Client: The target is a bacterial DUF3782 domain-containing protein.

Target sequence: MKFNPFGSKWGDFIEDFVAPAAEWLFKEWGIEIHEVYQQARKWREDGKRIEIDIVGVNSEYIVLIKVSTTLGIDDVKEHLERLAQFREFFPQYGNRKIVGAVAGIVIDEGADKFAYKNGLFVIAQSGESVKILNDPNFKPKLL

Starting minibinder: PVEFAFNLLLEYMEYKRKEETNKEELIEFIRDYGARFFRKLREFVPEEEVEYYQRIFEKKLKSLE

In silico complex, binder last:
Amino acid sequence: MKFNPFGSKWGDFIEDFVAPAAEWLFKEWGIEIHEVYQQARKWREDGKRIEIDIVGVNSEYIVLIKVSTTLGIDDVKEHLERLAQFREFFPQYGNRKIVGAVAGIVIDEGADKFAYKNGLFVIAQSGESVKILNDPNFKPKLL
Amino acid sequence: PVEFAFNLLLEYMEYKRKEETNKEELIEFIRDYGARFFRKLREFVPEEEVEYYQRIFEKKLKSLE
């Protein structure tokens, strides 16, 4: 039995405020997002399914963000799988560059480093701010 | 989880402040956005905690006027 004291309602609440944050958080990294969608879901006739918490889009980039109350390594691994599958499910975005990010209120030991190693942005609280924690020299993996 | 989301709210206010040229539209937008935040927050925490964050928010909003 999983026990999240706030359940999925907190996840939805957090997503509602992380989604607009994509606009300003990624602007400093040269990615100016023009459209944001939450809970992007697609079902294929072959039974395959995908769900992305937040999708930020402009003419050049697609930013895929997973939001977790507690971000663990398994969450990051799952998101990496979603990133690899995204173009197959959403071919309408063509050749736009896919960039991944994970957001967490609590970061499990090693989850941030694992995300960095795999080319993902990490969004988390630092002091009284919510920031992209990656070093300025970080280069995201483009898919 | 409350502090995380509230910090996002405050940062969005600052972002919009830098992007807006019409002060009256900015204040109206921020007030409406804050009202949505606190309406949702009441589903999770006691009113005393909501009022705590509201006082901080309103103080920052007044600093824009």
């Amino acid at each position: 039995m999983k026990f999240n004291p706030f359940g999925s309602k907190w996840g939805d609440f957090i997503e509602d405020f992380v989604a607009p944050a994509a606009e300003w958080l990624f602007k400093e990294w040269g990615i100016e997002i023009h459209e944001v969608y939450q809970q992007a879901r697609k079902w294929r006739e072959d039974g395959k399914r995908i769900e992305i918490d937040i999708v930020g889009v402009n003419s050049e980039y697609i930013v895929l963000i997973k939001v977790s109350t507690t971000l663990g390594i398994d969450d990051v691994k799952e998101h990496l799988e979603r990133l690899a599958q995204f173009r197959e499910f959403f071919p309408q975005y063509g050749n736009r560059k896919i960039v991944g990010a994970v957001a967490g209120i609590v970061i499990d030991e090693g989850a941030d480093k694992f995300a960095y190693k795999n080319g993902l942005f990490v969004i988390a609280q630092s002091g009284e701010s919510v920031k992209i924690l990656n070093d300025p020299n970080f280069k995201p993996k483009l898919l | 989880p409350v502090e995380f989301a509230f910090n996002l709210l405050l940062e969005y206010m600052e972002y919009k402040r830098k992007e807006e040229t019409n002060k009256e539209e900015l204040i109206e937008f921020i007030r409406d956005y804050g009202a949505r935040f606190f309406r949702k927050l009441r589903e999770f925490v006691p009113e005393e905690e909501v009022e705590y964050y509201q006082r901080i928010f309103e103080k920052k909003l007044k600093s824009l006027e």

Consultant: All structures and binding effects here are computed, so experiments might show something different.

Client: What does changing the binder's Glu11 to Gln do?

Consultant: It is predicted to bind better. This first-helix residue still lies against target Trp24, Ser129 and Val130, keeping its hydrogen bond to the Val130 backbone but losing the one to Ser129. A neutral amide may sit more comfortably near the target's acidic Glu128. Gln11 is carried forward.

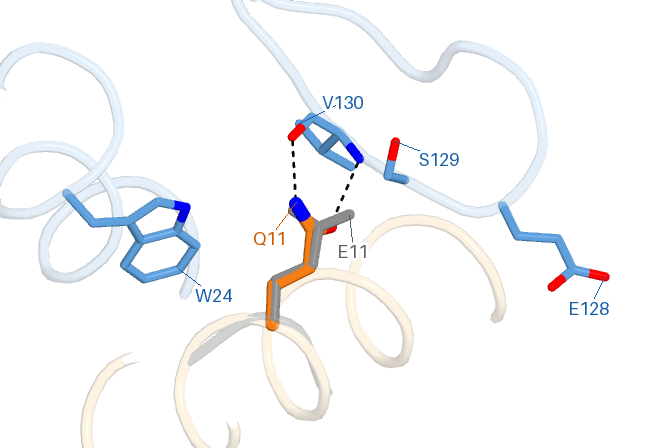
Glu11 to Gln beside target Trp24, Ser129 and Val130, with the old side chain gray, the new one orange and target residues blue. These views use one predicted model apiece and draw its polar contacts as dashes; some don't hold up in repeat predictions, and the text doesn't count them.

Client: And Gln11 back to Glu, with Leu41 to Phe?

Consultant: That design underperforms badly in silico, with no reliable placement on the target. The starting design accommodates Glu11, so suspicion falls on Phe41, perhaps too bulky where the second helix meets target Phe13.

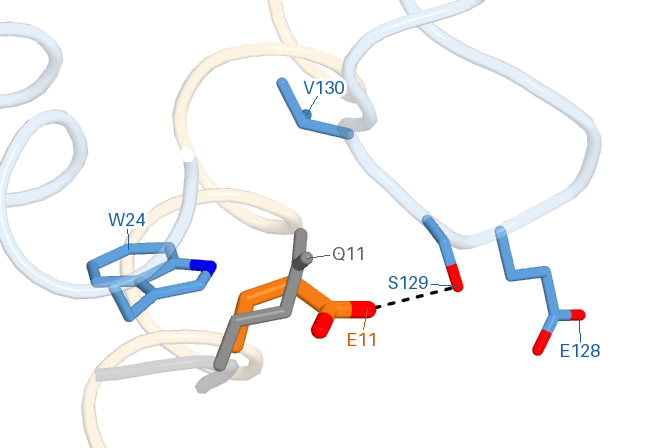
Gln11 to Glu near target Trp24, Ser129 and Val130.

Client: What about Phe4 to Arg?

Consultant: The predicted effect is strongly negative. Phe4 occupies a largely hydrophobic pocket lined by target Ile14, Gly104, Ile105, Ala124 and Val130. Arginine yields no trustworthy complex, probably because burying a charge there is costly.

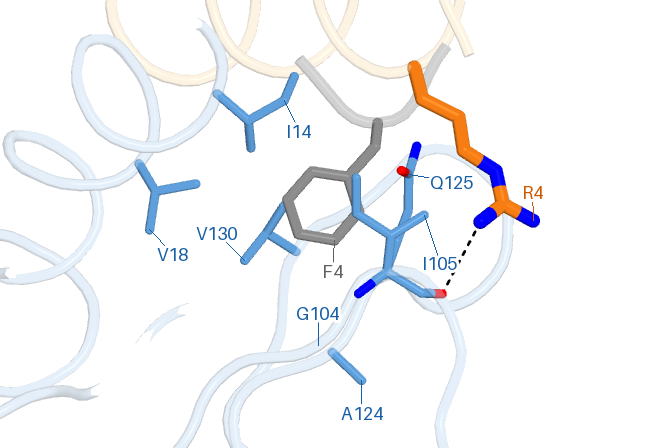
Phe4 to Arg among target Ile14, Ile105, Ala124 and Val130.

Client: How do Pro1 to Met and Glu19 to Gln fare?

Consultant: Together they outperform the best design so far in silico. Proline contacts only target Trp10, while the longer methionine also reaches Thr69 and Ile105. Gln19 removes a negative charge close to target Glu23. Added packing or reduced repulsion could explain the gain, and both substitutions stay.

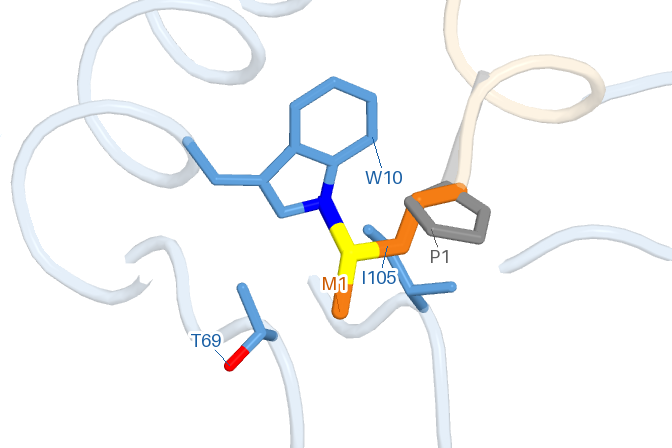
Pro1 to Met with target Trp10, Thr69 and Ile105.

Client: Suppose Phe4 goes to Lys and Leu8 to Pro?

Consultant: The design is predicted to bind far worse, and its position becomes uncertain. Lysine brings charge to the Phe4 pocket. Proline replaces a leucine nestled against target Phe17, Val18, Trp24 and Val130, and may distort the first helix. Either could be responsible.

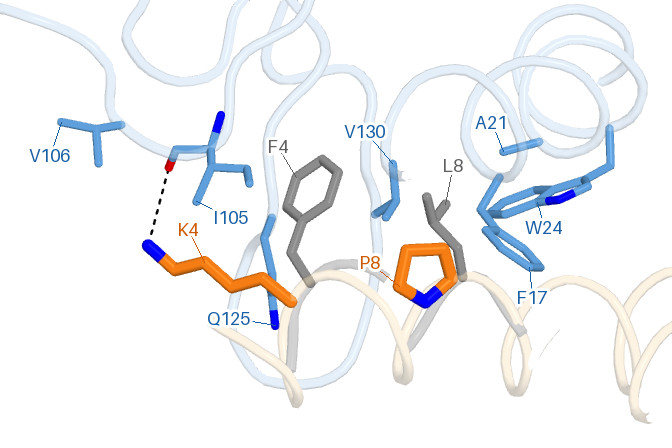
Phe4 to Lys and Leu8 to Pro near target Phe17, Trp24, Ile105 and Val130.

Client: What happens with Phe4 to Tyr and Phe44 to Lys?

Consultant: The predicted effect is negative. Tyr4 retains the pocket contacts but adds a hydroxyl to nonpolar surroundings. Lys44 still lies along target Lys9, Trp10 and Phe13, and gains a hydrogen bond to the Lys9 backbone. Perhaps both sites prefer hydrophobic groups, though their effects cannot be separated.

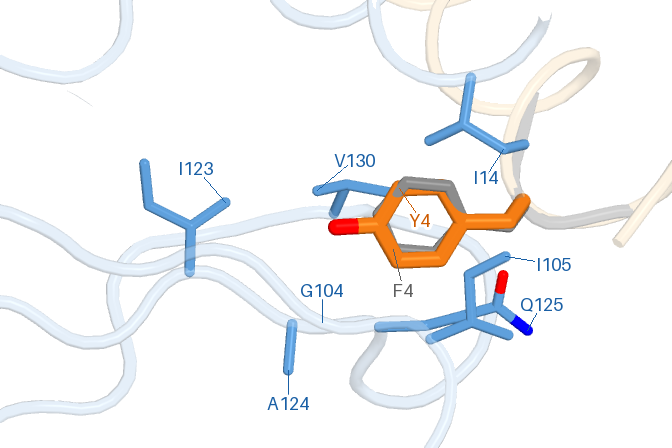
Phe4 to Tyr among target Ile14, Gly104, Ile105 and Val130.

Client: And Asn7 to Leu with Tyr12 to Trp?

Consultant: This pair is predicted to bind better, and both are kept. Leu7 gives up asparagine's hydrogen bonds to target Gln125 and the Glu128 backbone, resting instead against those residues and Ser129. Trp12 retains target Trp24 but loses Pro20. More hydrophobic surface may help, but with binder Phe4 and Leu8 also shedding contacts, the explanation is unclear.

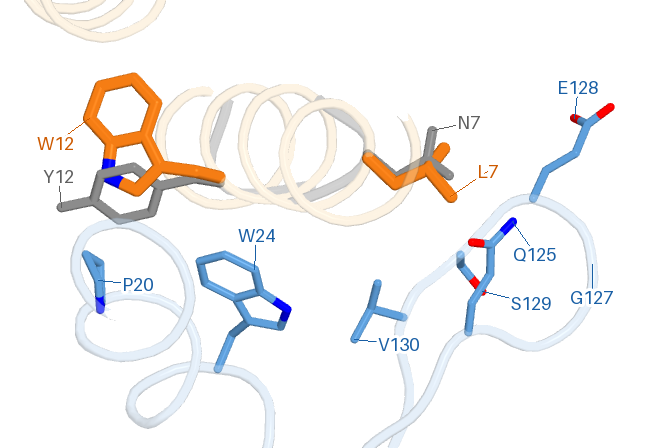
Asn7 to Leu and Tyr12 to Trp beside target Pro20, Trp24, Gln125 and Glu128.

Client: What comes of Gln19 to Tyr and Tyr33 to Arg?

Consultant: They underperform in silico. Position 19 stays at the fringe, now grazing target Lys27 instead of Glu23. Arg33 keeps target Phe17, reaches Pro20 and hydrogen-bonds to the Asp16 backbone. Those additions don't explain the decline, although an aromatic ring may suit Phe17 better.

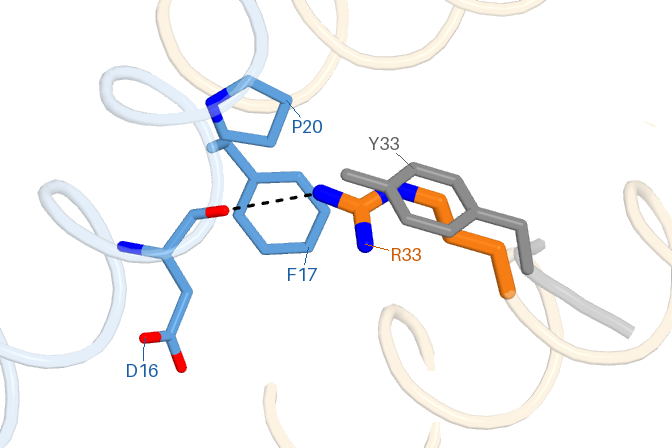
Tyr33 to Arg with target Asp16, Phe17 and Pro20.

Client: How about Leu7 to Tyr and Tyr15 to Arg?

Consultant: That combination is predicted to bind worse. Tyr7 touches the same target residues as leucine. Arg15 stays against target Trp24 and forms a salt bridge with Glu28, but abandons tyrosine's hydrogen bond and packing with Glu23. The exposed bridge may be a poor trade, or Tyr7 may fit less well.

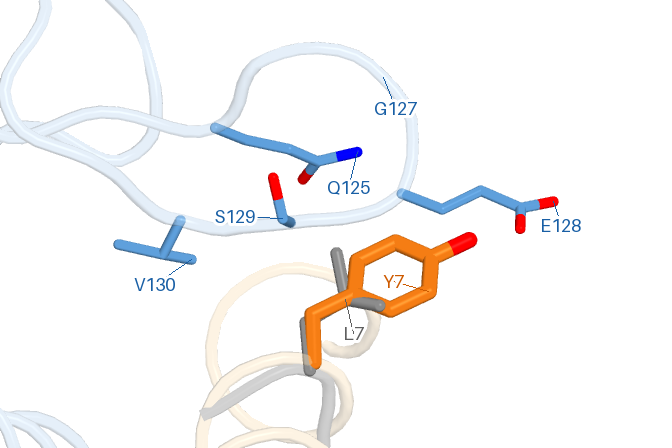
Leu7 to Tyr beside target Gln125, Glu128 and Ser129.

Client: What do Glu3 to Thr and Lys40 to Ala do?

Consultant: Their predicted effect is negative. Either residue at position 3 only brushes target Gln125. Ala40 keeps contact with target Phe13 but loses lysine's salt bridge to Asp16, which seems the likelier cause.

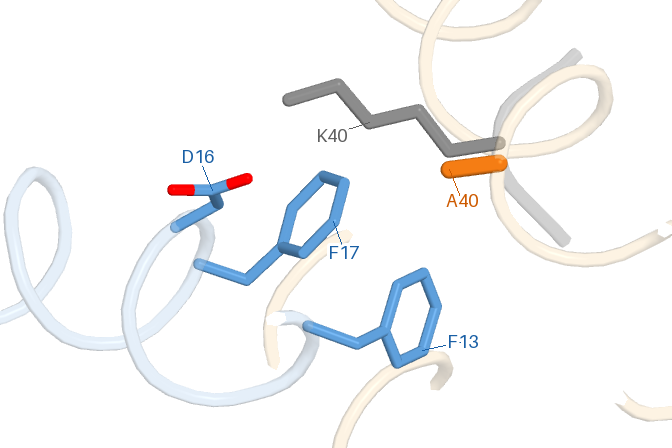
Lys40 to Ala near target Phe13, Asp16 and Phe17.

Client: And Phe37 to Lys together with Lys40 to Ile?

Consultant: In silico, this underperforms the best design so far. Lys37 takes over the salt bridge to target Asp16, and Ile40 still touches Phe13. However, position 37 loses target Phe13, and binder Tyr33 loses target Phe17. Relocating the charge may come at the expense of aromatic packing.

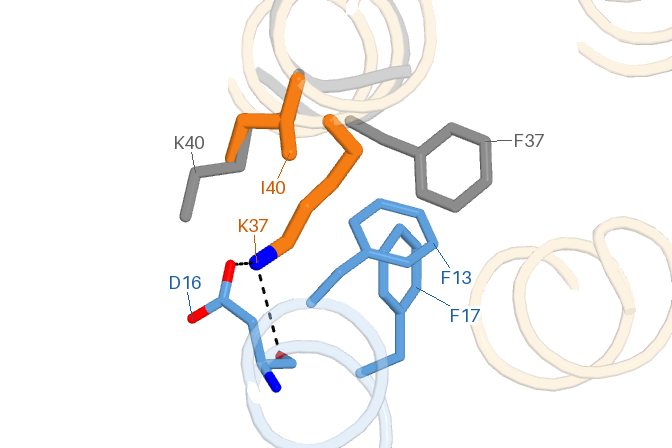
Phe37 to Lys and Lys40 to Ile against target Phe13, Asp16 and Phe17.

Client: What about Leu8 to Met and Leu41 to Pro?

Consultant: Predicted binding is far worse, with no dependable arrangement of the complex. Methionine is a mild replacement beside target Phe17, Val18 and Val130. Proline could break the second helix where it meets target Phe13, making it the stronger suspect.

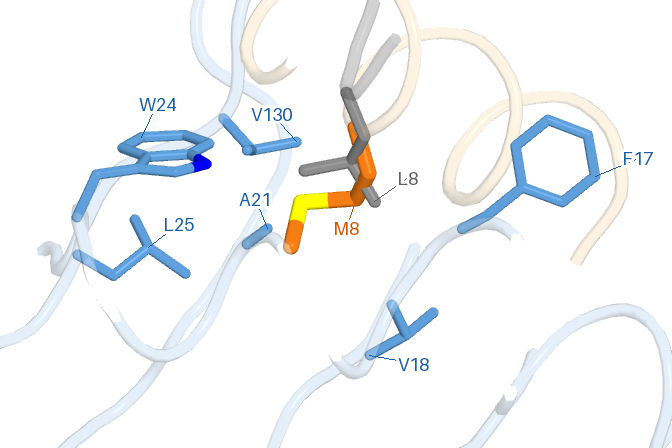
Leu8 to Met near target Phe17, Val18 and Val130.

Client: How does Glu3 to Ser with Phe4 to His turn out?

Consultant: It underperforms by a wide margin in silico. Ser3 remains peripheral, near target Gln125. His4 keeps target Ile105 and Val130 but loses Ile14, Gly104 and Ala124, suggesting that a smaller, more polar ring fills the pocket poorly.

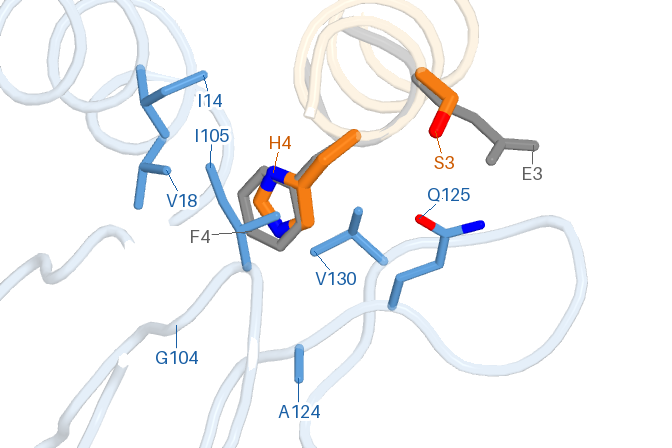
Phe4 to His and Glu3 to Ser with target Ile14, Ile105, Gln125 and Val130.

Client: And Phe4 to Tyr, paired with Leu7 to Glu?

Consultant: The predicted effect is strongly negative. Tyr4 preserves the pocket contacts and adds target Gln125. Glu7 trades Gln125 for Val130 and places a negative charge beside target Glu128. Repulsion there could compound any cost of burying the tyrosine hydroxyl.

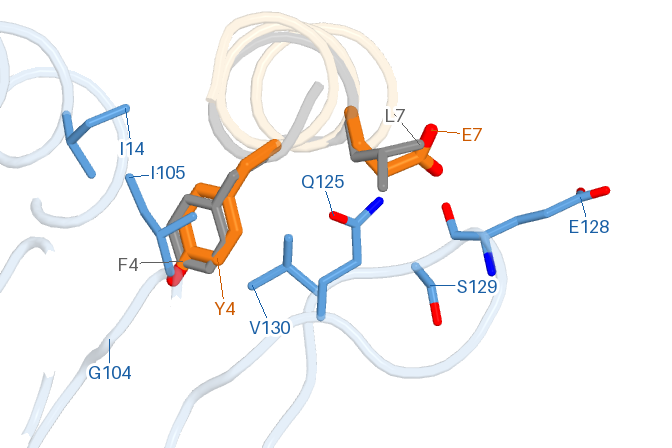
Phe4 to Tyr and Leu7 to Glu near target Ile14, Ile105, Glu128 and Val130.

Client: What follows from Glu3 to Val and Tyr33 to Arg?

Consultant: The design is predicted to bind much worse and cannot be placed with confidence. Glu3 hardly reaches the target, and Arg33 earlier allowed contact with target Phe17, so contacts don't account for a drop this large. Valine's weak preference for helices might contribute.

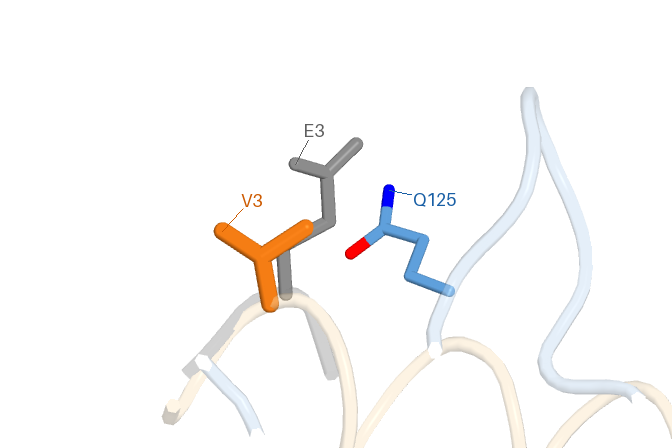
Glu3 to Val near target Gln125, with the variant laid onto the earlier design's pose.

Client: What about Leu8 to Phe and Leu41 to Glu?

Consultant: These underperform severely in silico, leaving the binding mode unresolved. Phenylalanine may crowd the space leucine fills against target Phe17, Val18 and Val130, while glutamate brings charge to the nonpolar contact with target Phe13. Either could do the damage.

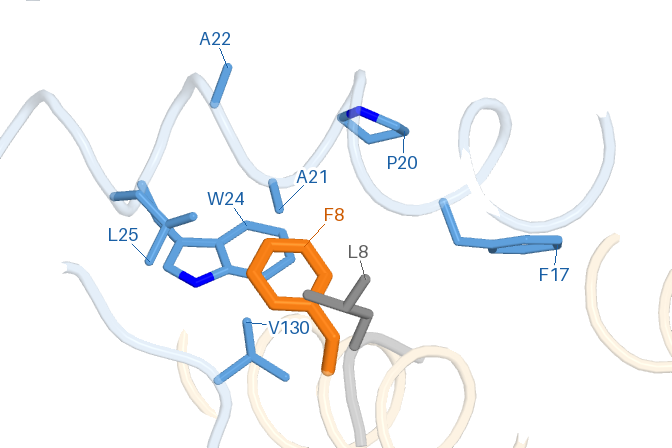
Leu8 to Phe near target Phe17, Trp24 and Val130, with the variant laid onto the earlier design's pose.

Client: And Leu8 to Arg with Lys16 to Gln?

Consultant: For this pair the predicted effect is sharply negative, and no convincing complex emerges. Binder Lys16 only skims target Glu23, so the likelier problem is arginine's charge in the hydrophobic patch around target Phe17 and Val18.

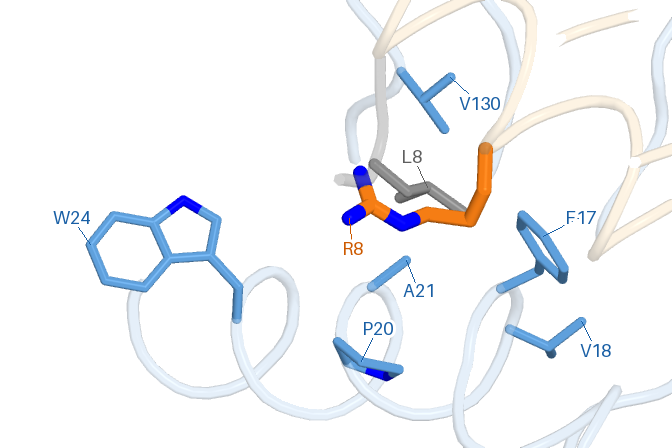
Leu8 to Arg among target Phe17, Val18, Trp24 and Val130.

Client: How do Phe29 to Ala and Phe44 to Leu compare?

Consultant: They outperform the best design so far in silico, and both are retained. Position 29 has no lasting target contact either way. Leu44 keeps target Lys9, Trp10 and Phe13, while binder Val45 now reaches Trp10 and Lys40 reaches Phe17. Smaller side chains may let the second helix settle closer, but neither substitution can be credited alone.

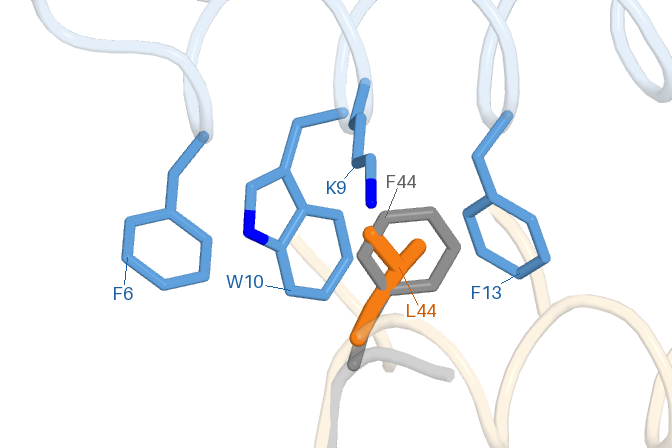
Phe44 to Leu beside target Lys9, Trp10 and Phe13.

Client: Which design is best overall?

Consultant: That last one, carrying Met1, Leu7, Gln11, Trp12, Gln19, Ala29 and Leu44. It is predicted to bind far better than the starting design, with a confidently modelled interface.

Final sequence: MVEFAFLLLLQWMEYKRKQETNKEELIEAIRDYGARFFRKLRELVPEEEVEYYQRIFEKKLKSLE

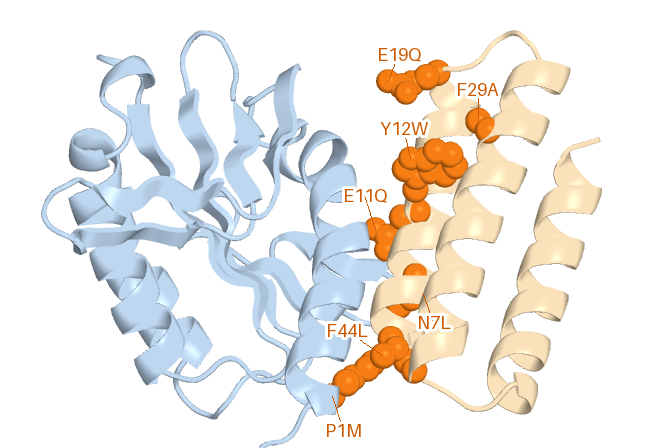
The whole final complex, with the target pale blue, the binder pale orange and side chains that differ from the start as orange spheres.

Client: So what does this target want from a binder?

Consultant: The predictions favor a hydrophobic face with a few well-placed polar groups, though paired substitutions leave many individual preferences tentative. On the first helix, they favor Phe4 in the pocket around target Ile14, Ile105 and Val130, and Leu8 against Phe17 and Val18. Binder Met1 extends the packing at target Trp10, and Leu7 covers the loop around Glu128. Neutral Gln11 bonds to the target's Val130 backbone, while binder Trp12 and Tyr15 flank target Trp24, with Tyr15 also bonding to Glu23.

On the second helix, they favor aromatic Tyr33 and Phe37 with Leu41 and Leu44 across target Phe17, Phe13 and Trp10, plus Lys40 paired with target Asp16.

They disfavor polar or charged groups at position 4, charge or extra bulk at 8 and 41, proline within the helices, and acidic residues facing target Glu23 or Glu128. New hydrogen bonds and salt bridges appear to be poor compensation for lost hydrophobic fit.